Mutating a nanobody against hydrogenase maturation factor HypA

Target, bacterial HypA: MICKPSVKAMHEVSIAHSIIQTVLDEKKKNNWAGIRAIGLKIGALSGILPDALAFGFDALKKDTPLESCHLEIEETPVVARCRACAHRFEVEELTFTCPRCASTSLDVEQGQEMLIAYMEVDEIKDTTHDP

Starting nanobody: QVQLQESGGGLVQAGDSLRLSCAASGRSIRIMAMGWFRQAPGKEREFVAASAVGTYYADSVKGRFTISRNNAKNTVYLQMNSLKPEDTAVYYCVAEGLSYDPDTGLLELSEYWGQGTQVTVSS

A model of the two together, with the target as the first chain:
């Protein structure tokens, strides 16, 4: 993974742009009348700053069909499973050590992902009438 | 997956202009962040320019370089004017794209790099 120090602000704005286009593509595919909200889950280890993402989204949604849409962001905790003893735990304070057996051989099972958990949509009202 | 192929590098003299091209295949670049990085001998790779929502430039190239794209040709360009010997480097095209799986909701950020094209500016 390439660290992006010189393009950090571009990173979240670029992600916000991609989310807007993705959601608009989904709106078109499903023939929705509108989208009121987008629920995101963002892992604590994803490298994505929720506040920066929300700021980028708010700036980019203007003059799009999503102008009245808002993000609902949940940051998800890091969850690991110890390979030595199979204990599952939330990783706290950058401590990647199993609290049961002190092993550092861990599988990270949650906290690296980003996902659209839900969209709150307005469906197109049926305007077709047959007498 | 995205494949990137740079072209247009070469040997030029200080003050000359050069245009690099980056042809993408596999996915449309329409919603991708596209950029250029460069690496001079003995130096770390550094950011040059990016095209996403807007355009962004390193301070050392502002006013001289222009990034542009043609979504219909799936191609990104770097117009380099007033070239200096310190612009000598291998120039890499980079694409950053988000993929969405509607069944799971998963968003995956992926990063793709070209092989690079040499630009040499002699004094």
């Amino acid at each position: 993974m390439i660290c992006k120090p010189s393009v950090k602000a571009m990173h979240e704005v670029s992600i916000a742009h991609s989310i807007i286009q993705t959601v608009l593509d989904e709106k078109k595919k499903n023939n929705w009348a509108g989208i009121r909200a987008i629920g995101l889950k963002i892992g604590a280890l994803s490298g994505i700053l929720p506040d920066a993402l929300a700021f980028g989204f708010d700036a980019l949604k203007k003059d799009t069909p999503l102008e009245s849409c808002h993000l609902e962001i949940e940051e998800t905790p890091v969850v690991a499973r110890c390979r030595a003893c199979a204990h599952r735990f939330e990783v706290e304070e950058l401590t990647f050590t199993c609290p049961r057996c002190a092993s550092t051989s861990l599988d990270v099972e949650q906290g690296q992902e980003m996902l659209i958990a839900y969209m709150e949509v307005d469906e197109i009202k049926d305007t077709t009438h047959d007498p | 997956q995205v494949q990137l192929q740079e072209s247009g590098g070469g040997l030029v003299q200080a003050g000359d202009s050069l245009r690099l091209s980056c042809a993408a295949s596999g996915r449309s670049i329409r919603i991708m962040a596209m950029g250029w990085f460069r690496q001079a001998p003995g130096k770390e790779r550094e950011f040059v320019a990016a095209s996403a929502v807007g355009t962004y430039y390193a301070d050392s190239v502002k006013g001289r370089f222009t990034i542009s794209r043609n979504n219909a040709k799936n191609t990104v360009y770097l117009q380099m004017n007033s070239l200096k010997p310190e612009d000598t480097a291998v120039y890499y095209c980079v694409a950053e794209g988000l993929s969405y799986d509607p069944d799971t909701g998963l968003l995956e950020l992926s990063e793709y790099w070209g092989q690079g094209t040499q630009v040499t500016v002699s004094s």

The site runs along a helical stretch of HypA from S6 to E26, flanked by L60 and a strand carrying M114, L115 and I116. The nanobody's CDR1 and CDR2 lie against the helix, while CDR3 bridges helix and strand. Numbering is sequential along each chain, not by an antibody scheme.

All structures and binding outcomes here come from computation, not experiment. Each step mutates the reference, meaning the best design so far, and is compared with it.

1. A33V and V53S come first, written A33→V + V53→S. In CDR1, A33 grazes HypA's M10 and S14; in CDR2, V53 rests against its V13, H17 and L60. When introduced into this binder, the pair is predicted to impair binding severely. No reliable pose emerges. Serine may give up a useful hydrophobic contact, or valine may crowd the helix. Neither is kept.

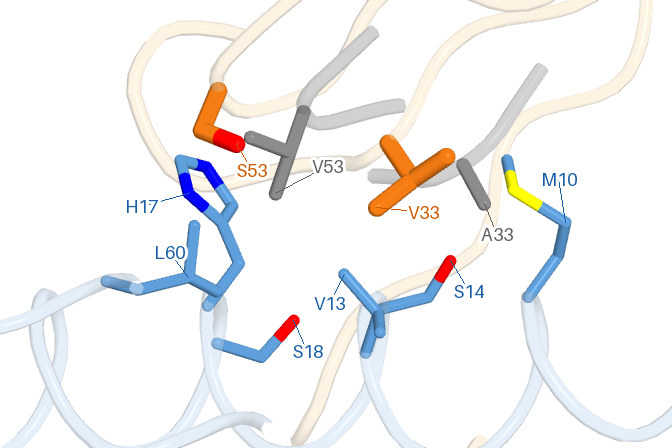
A33→V + V53→S near HypA's V13, S14, H17 and L60, with old side chains gray, new ones orange and target residues blue. Each close-up shows one of several predicted models, with close polar atoms joined by dashes; the text follows the consensus of the predictions, so the two can differ.

2. R30→D + L98→V. R30 in CDR1 hydrogen-bonds to target Q21 and forms a salt bridge with D25, while L98 in CDR3 leans on S18. The predicted effect on binding is negative. The pose is too uncertain to read, but aspartate near the acidic D25 could turn attraction into repulsion. The reference stands.

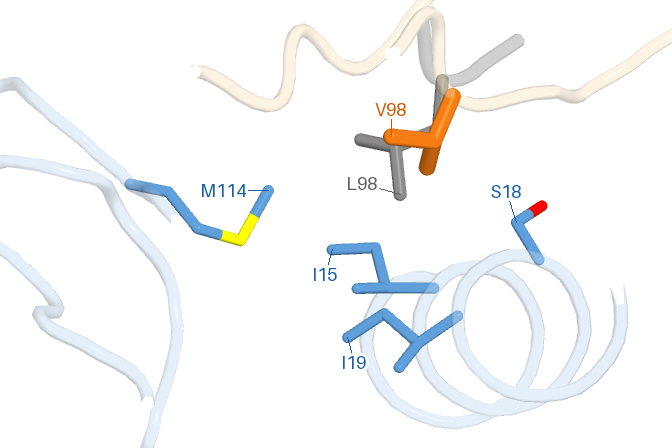
L98→V beside target I15, S18, I19 and M114.

3. L98→V alone, again replacing the leucine against HypA's S18. Quick pass on the prediction: it seems to help binding. V98 keeps that contact and adds a backbone hydrogen bond to S18, and binder R30 gains one to H17. A shorter side chain probably lets the loop settle against the helix. This becomes the reference, and points to R30→D as the liability in step 2.

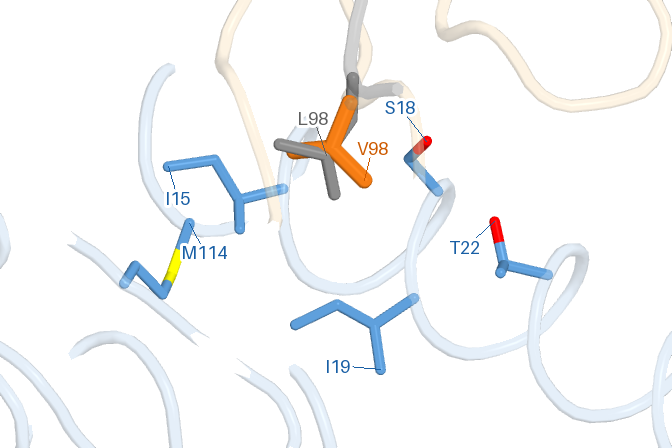
L98→V with target I15, S18, I19 and T22.

4. Y56→K + G105→S. Y56 in CDR2 brushes target L60, and G105 in CDR3 pairs backbone to backbone with I116. What follows in the model is a large impairment of binding. S105 preserves the pairing, but K56 finds no stable partner and binder R30 loses its salt bridge. Lysine may be a poor match for the nonpolar surface around L60, though serine could share the blame. Both are dropped.

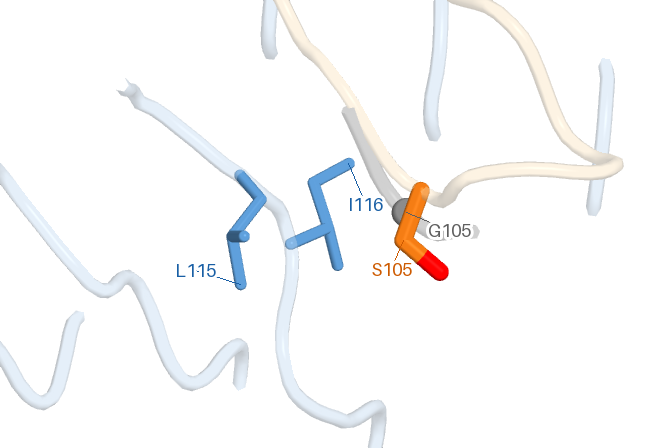
G105→S next to target L115 and I116.

5. R30→L + Y100→F. R30 engages HypA's H17 and D25, and Y100 in CDR3 lies across T22, E26 and I116. Together the mutations are predicted to weaken binding sharply, and no trustworthy pose results. Each removes a polar group near an acidic target residue, a plausible but unconfirmed cause. The reference is unchanged.

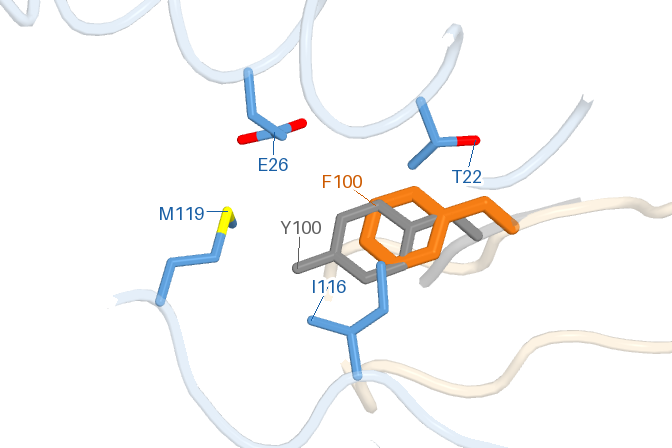
Y100→F near target T22, E26, I116 and M119.

6. S99→L + S110→T. Neither CDR3 serine has a lasting contact with HypA. The computed effect on binding is positive. The replacements also stay off the target, although framework F37 now meets HypA's M10. The contacts don't really explain the gain; an indirect effect on loop shape is possible. Both carry forward.

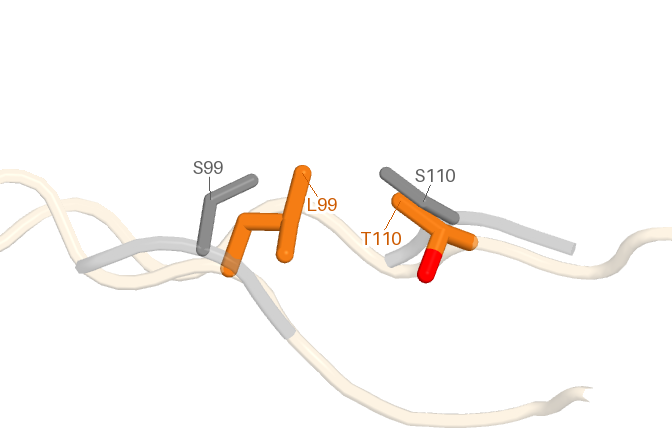
S99→L + S110→T, with no target residue close enough to draw.

7. R30→Y + Y56→F. R30 has its backbone hydrogen bond to target H17 and its salt bridge with D25; Y56 only skims L60. On a quick pass, the modelled pair seems to help binding. Y30 keeps the H17 bond and both lies against D25 and hydrogen-bonds to it, so a positive charge appears unnecessary. F56 nestles against V13 and L60, and binder V53 reaches I20, suggesting a better-filled hydrophobic patch. Both join the reference.

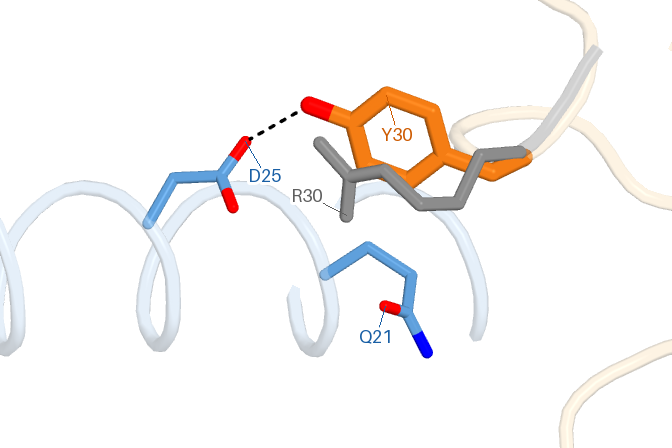
R30→Y beside target Q21 and D25.

8. A50→I + G97→L. A50 in CDR2 lightly touches target M10, and G97 in CDR3 grazes S14 and S18. The expected result is a large loss of binding. I50 contacts M10 and V13, but L97 finds no steady partner and binder Y30 lets go of H17 and D25. Added bulk under the helix may push other contacts apart. The pair is discarded.

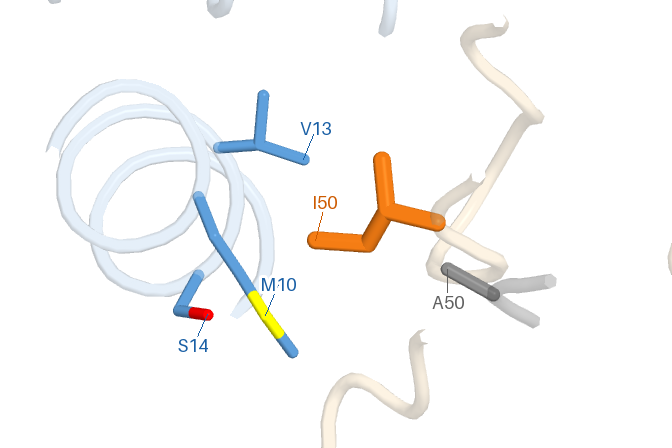
A50→I against target M10, V13 and S14.

9. G35→D + V98→T. G35 in CDR1 is just within reach of HypA's M10; V98 touches I15 and S18, with a backbone hydrogen bond to the latter. In this binder, the two are predicted to impair binding greatly. D35 forms a salt bridge with target K4, and T98 adds a hydrogen bond to S18 while leaving I15. The pose shifts, costing the Y30–D25 and I31–S18 bonds. The new polar contacts apparently cannot make up for the old fit, and neither mutation stays.

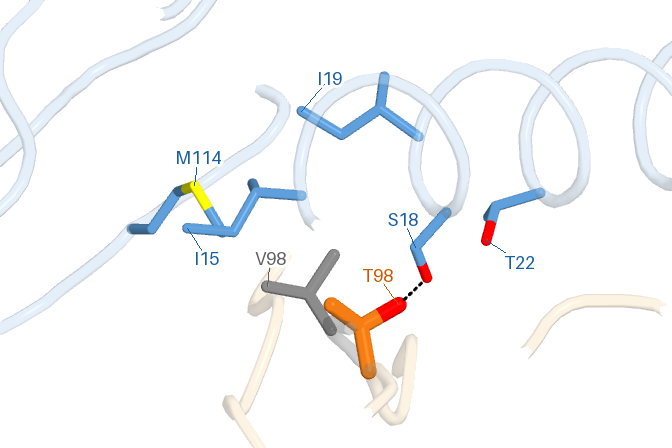
V98→T near target I15, S18 and I19.

10. A33→V + V53→A. A33 sits against target S14, while V53 touches H17, I20 and L60 and makes a backbone hydrogen bond to H17. The predicted effect on binding is strongly negative. V33 touches S14 and H17, but A53 retains only a glancing contact with L60, and binder F56 leaves L60. As in step 1, crowding at 33 or lost hydrophobic contact at 53 could be responsible. The reference holds.

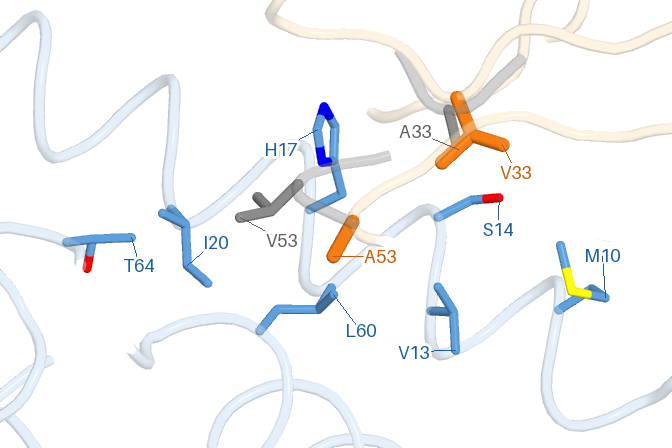
A33→V + V53→A among target S14, H17, I20 and L60.

11. Y30→L + E96→M. Y30 holds HypA's H17 and D25, and E96 in CDR3 hydrogen-bonds to H11 and S14. The quick read of the prediction is that binding suffers badly. L30 keeps only the backbone bond to H17, and M96 lies against V7, M10 and H11 with no hydrogen bonds. Nonpolar side chains seem a poor trade for these polar links, though their shares can't be separated. Both are set aside.

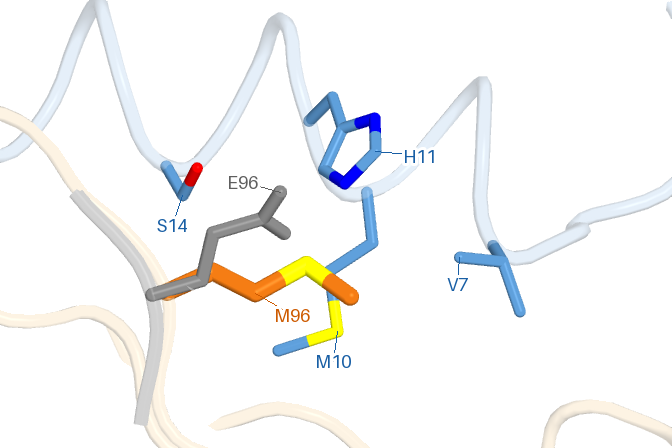
E96→M with target V7, M10, H11 and S14.

12. A52→L + L107→V. A52 in CDR2 meets target H17. L107 in CDR3 sits among I19, M114, L115 and I116 and pairs with the M114 backbone. What follows is a predicted impairment of binding. V107 keeps the strand contacts but no longer reaches I19. L52 adds V13, while binder V53 loses I20 and F56 loses L60. Valine may be too short, or leucine may displace its CDR2 neighbors. Neither is retained.

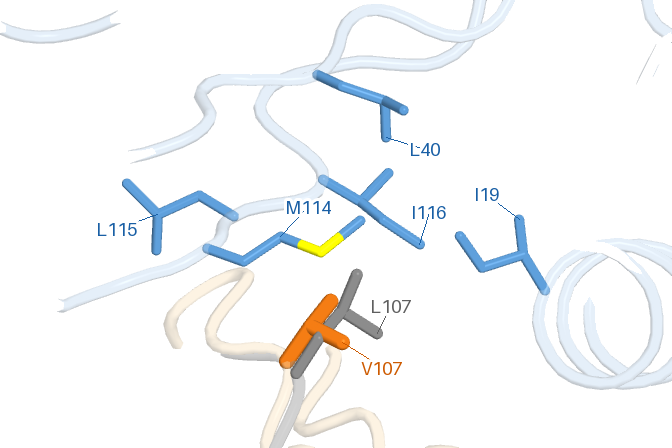
L107→V near target I19, M114, L115 and I116.

13. Y100→R + G105→I. Y100 covers HypA's T22, E26 and I116, and G105 hydrogen-bonds to the I116 backbone. Once introduced, these mutations are expected to damage binding heavily. R100 gains a salt bridge with E26 but gives up the ring's other contacts. I105 loses the backbone bond, and binder L107 slips off I19. A bulky branched residue may distort the loop where it meets the strand. The reference remains.

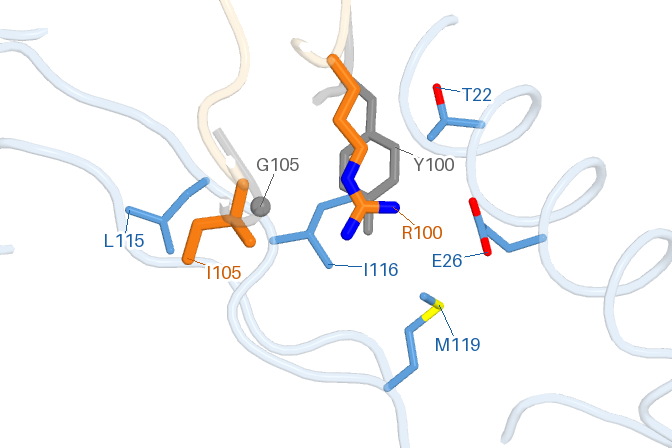
Y100→R + G105→I beside target T22, E26, L115 and I116.

14. V53→A + L107→F. V53 contacts target H17, I20 and L60, and L107 links I19 to the strand around M114. The modelled effect on binding is very negative. A53 keeps only L60. F107 lies against T22, E26, I116 and M119, with its backbone pairing moved from M114 to I116, and binder Y30 trades H17 and D25 for Q21. The ring may not fit leucine's niche, though trimming V53 is also suspect. Both are dropped.

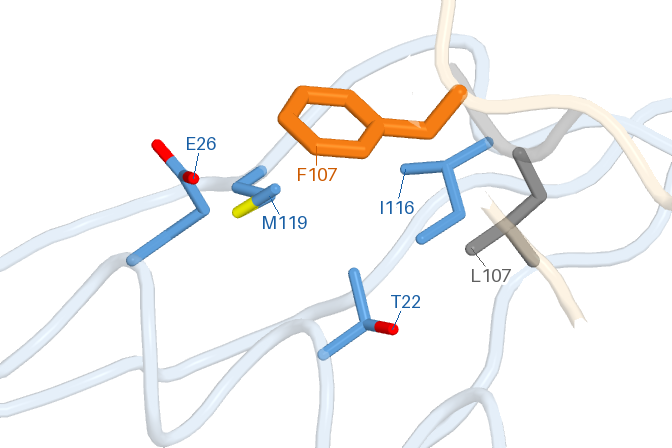
L107→F near target T22, E26, I116 and M119, with the old binder overlaid on the new pose.

15. F56→Y alone restores the original residue where phenylalanine touches HypA's V13 and L60. Quick pass: in the model it seems to hurt binding. Y56 contacts M10 instead, and binder V53 loses I20. The hydroxyl probably suits this nonpolar patch poorly. F56 stays, and this comparison supports its contribution in step 7.

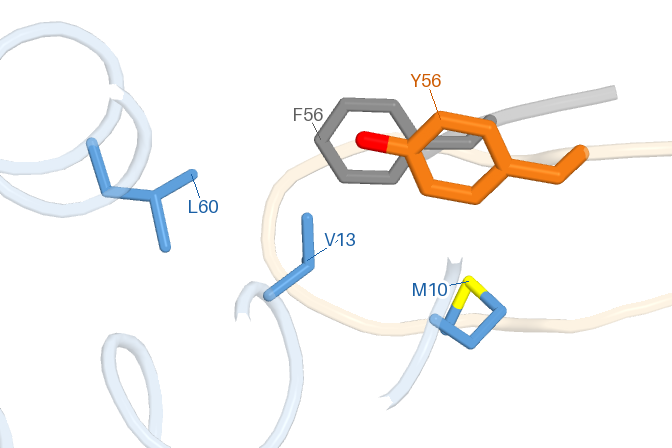
F56→Y with target M10, V13 and L60.

16. Y30→R + M32→I. Both CDR1 residues make backbone hydrogen bonds to target H17, and Y30 also engages D25. The computed consequence is a large impairment of binding. R30 regains its salt bridge and I32 touches S14, but the pose shifts, the H17 bonds vanish, and binder I31 loses S18 and Q21. Arginine has been compatible with the H17 bond before, so branching at 32 may be what disturbs the loop. Neither is kept.

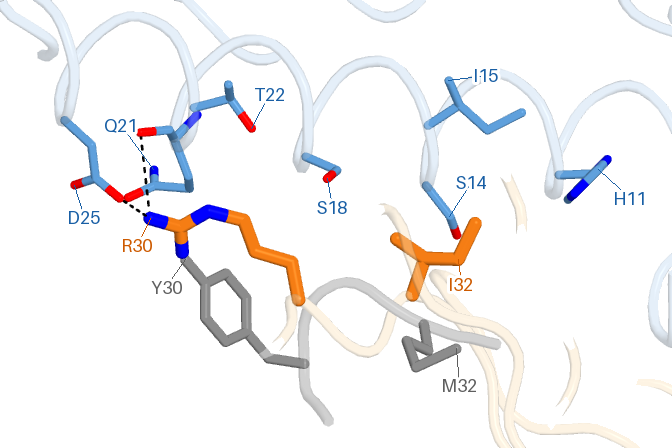
Y30→R + M32→I near target S14, S18, Q21 and D25, with the old binder overlaid on the new pose.

17. A52→L + Y100→D. A52 rests on HypA's H17, and Y100 spans T22, E26 and I116. When introduced together, they are predicted to impair binding severely, leaving no dependable pose. L52 allowed a pose in step 12, so suspicion falls on aspartate, which removes the ring and puts negative charge near E26. The reference stands.

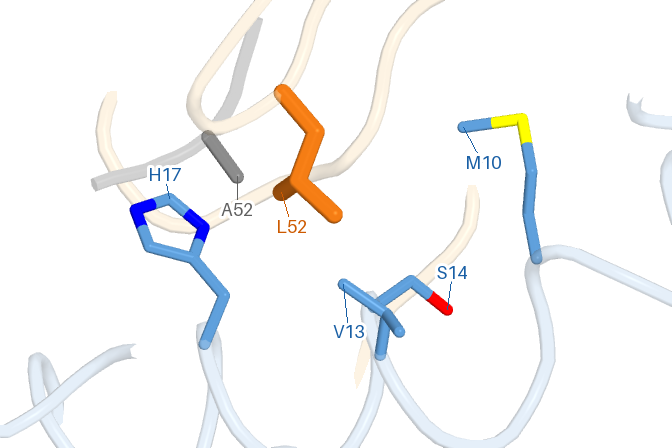
A52→L beside target M10, V13, S14 and H17.

18. A33→G + G54→S. A33 contacts target S14, and G54 in CDR2 brushes L60. The predicted effect on binding is positive. G33 only skims M10, S14 and H17, and S54 still just grazes L60. Binder I31 gains T22 and L109 gains I48, while the E96–S14 hydrogen bond and L109–H11 contact go. Removing a methyl may let the helix seat better, but neither mutation is tested alone. Both are kept.

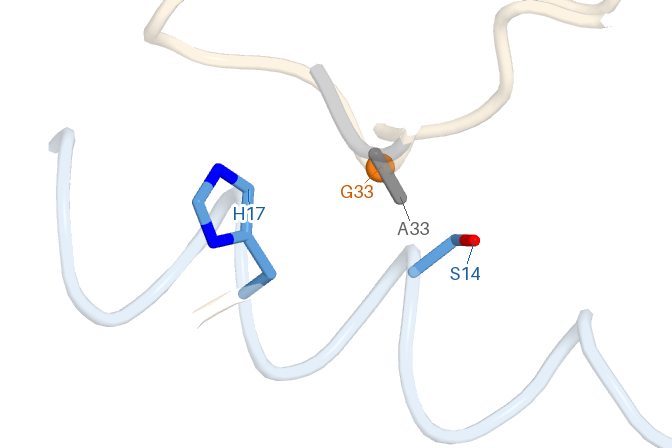
A33→G next to target S14 and H17.

The best design carries R30→Y + A33→G + G54→S + Y56→F + L98→V + S99→L + S110→T. It has a confidently modelled interface and is predicted to bind far better than the start.

Final nanobody: QVQLQESGGGLVQAGDSLRLSCAASGRSIYIMGMGWFRQAPGKEREFVAASAVSTFYADSVKGRFTISRNNAKNTVYLQMNSLKPEDTAVYYCVAEGVLYDPDTGLLELTEYWGQGTQVTVSS

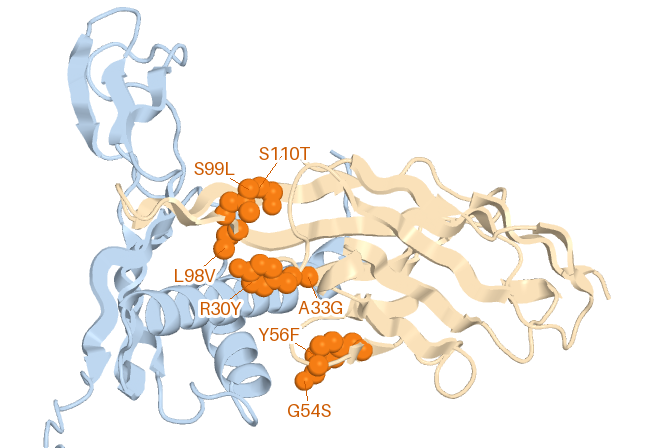
The whole final complex, with HypA pale blue, the nanobody pale orange and side chains that differ from the start as orange spheres.

So what does HypA want? Along its helix, the predictions favor CDR1 backbone hydrogen bonds to H17 and S18, a polar partner for D25 such as the binder's Y30, and E96 bonding to target H11. Compact, nonpolar V98 suits target I15 and S18. The patch formed by HypA's V13, I20 and L60 is best served by hydrophobic V53 and F56. At the target strand, the favored arrangement is backbone pairing through G105 and L107, with that leucine reaching target I19 and Y100 covering T22, E26 and I116.

The predictions argue against extra bulk at binder positions 33, 50, 52, 97 and 105, against shrinking V53 or resizing L107, and against acids facing target D25 or E26. Most of those warnings come from paired mutations, so individual blame is uncertain. A new salt bridge is not enough in these models when it comes at the expense of the existing fit along the helix and strand.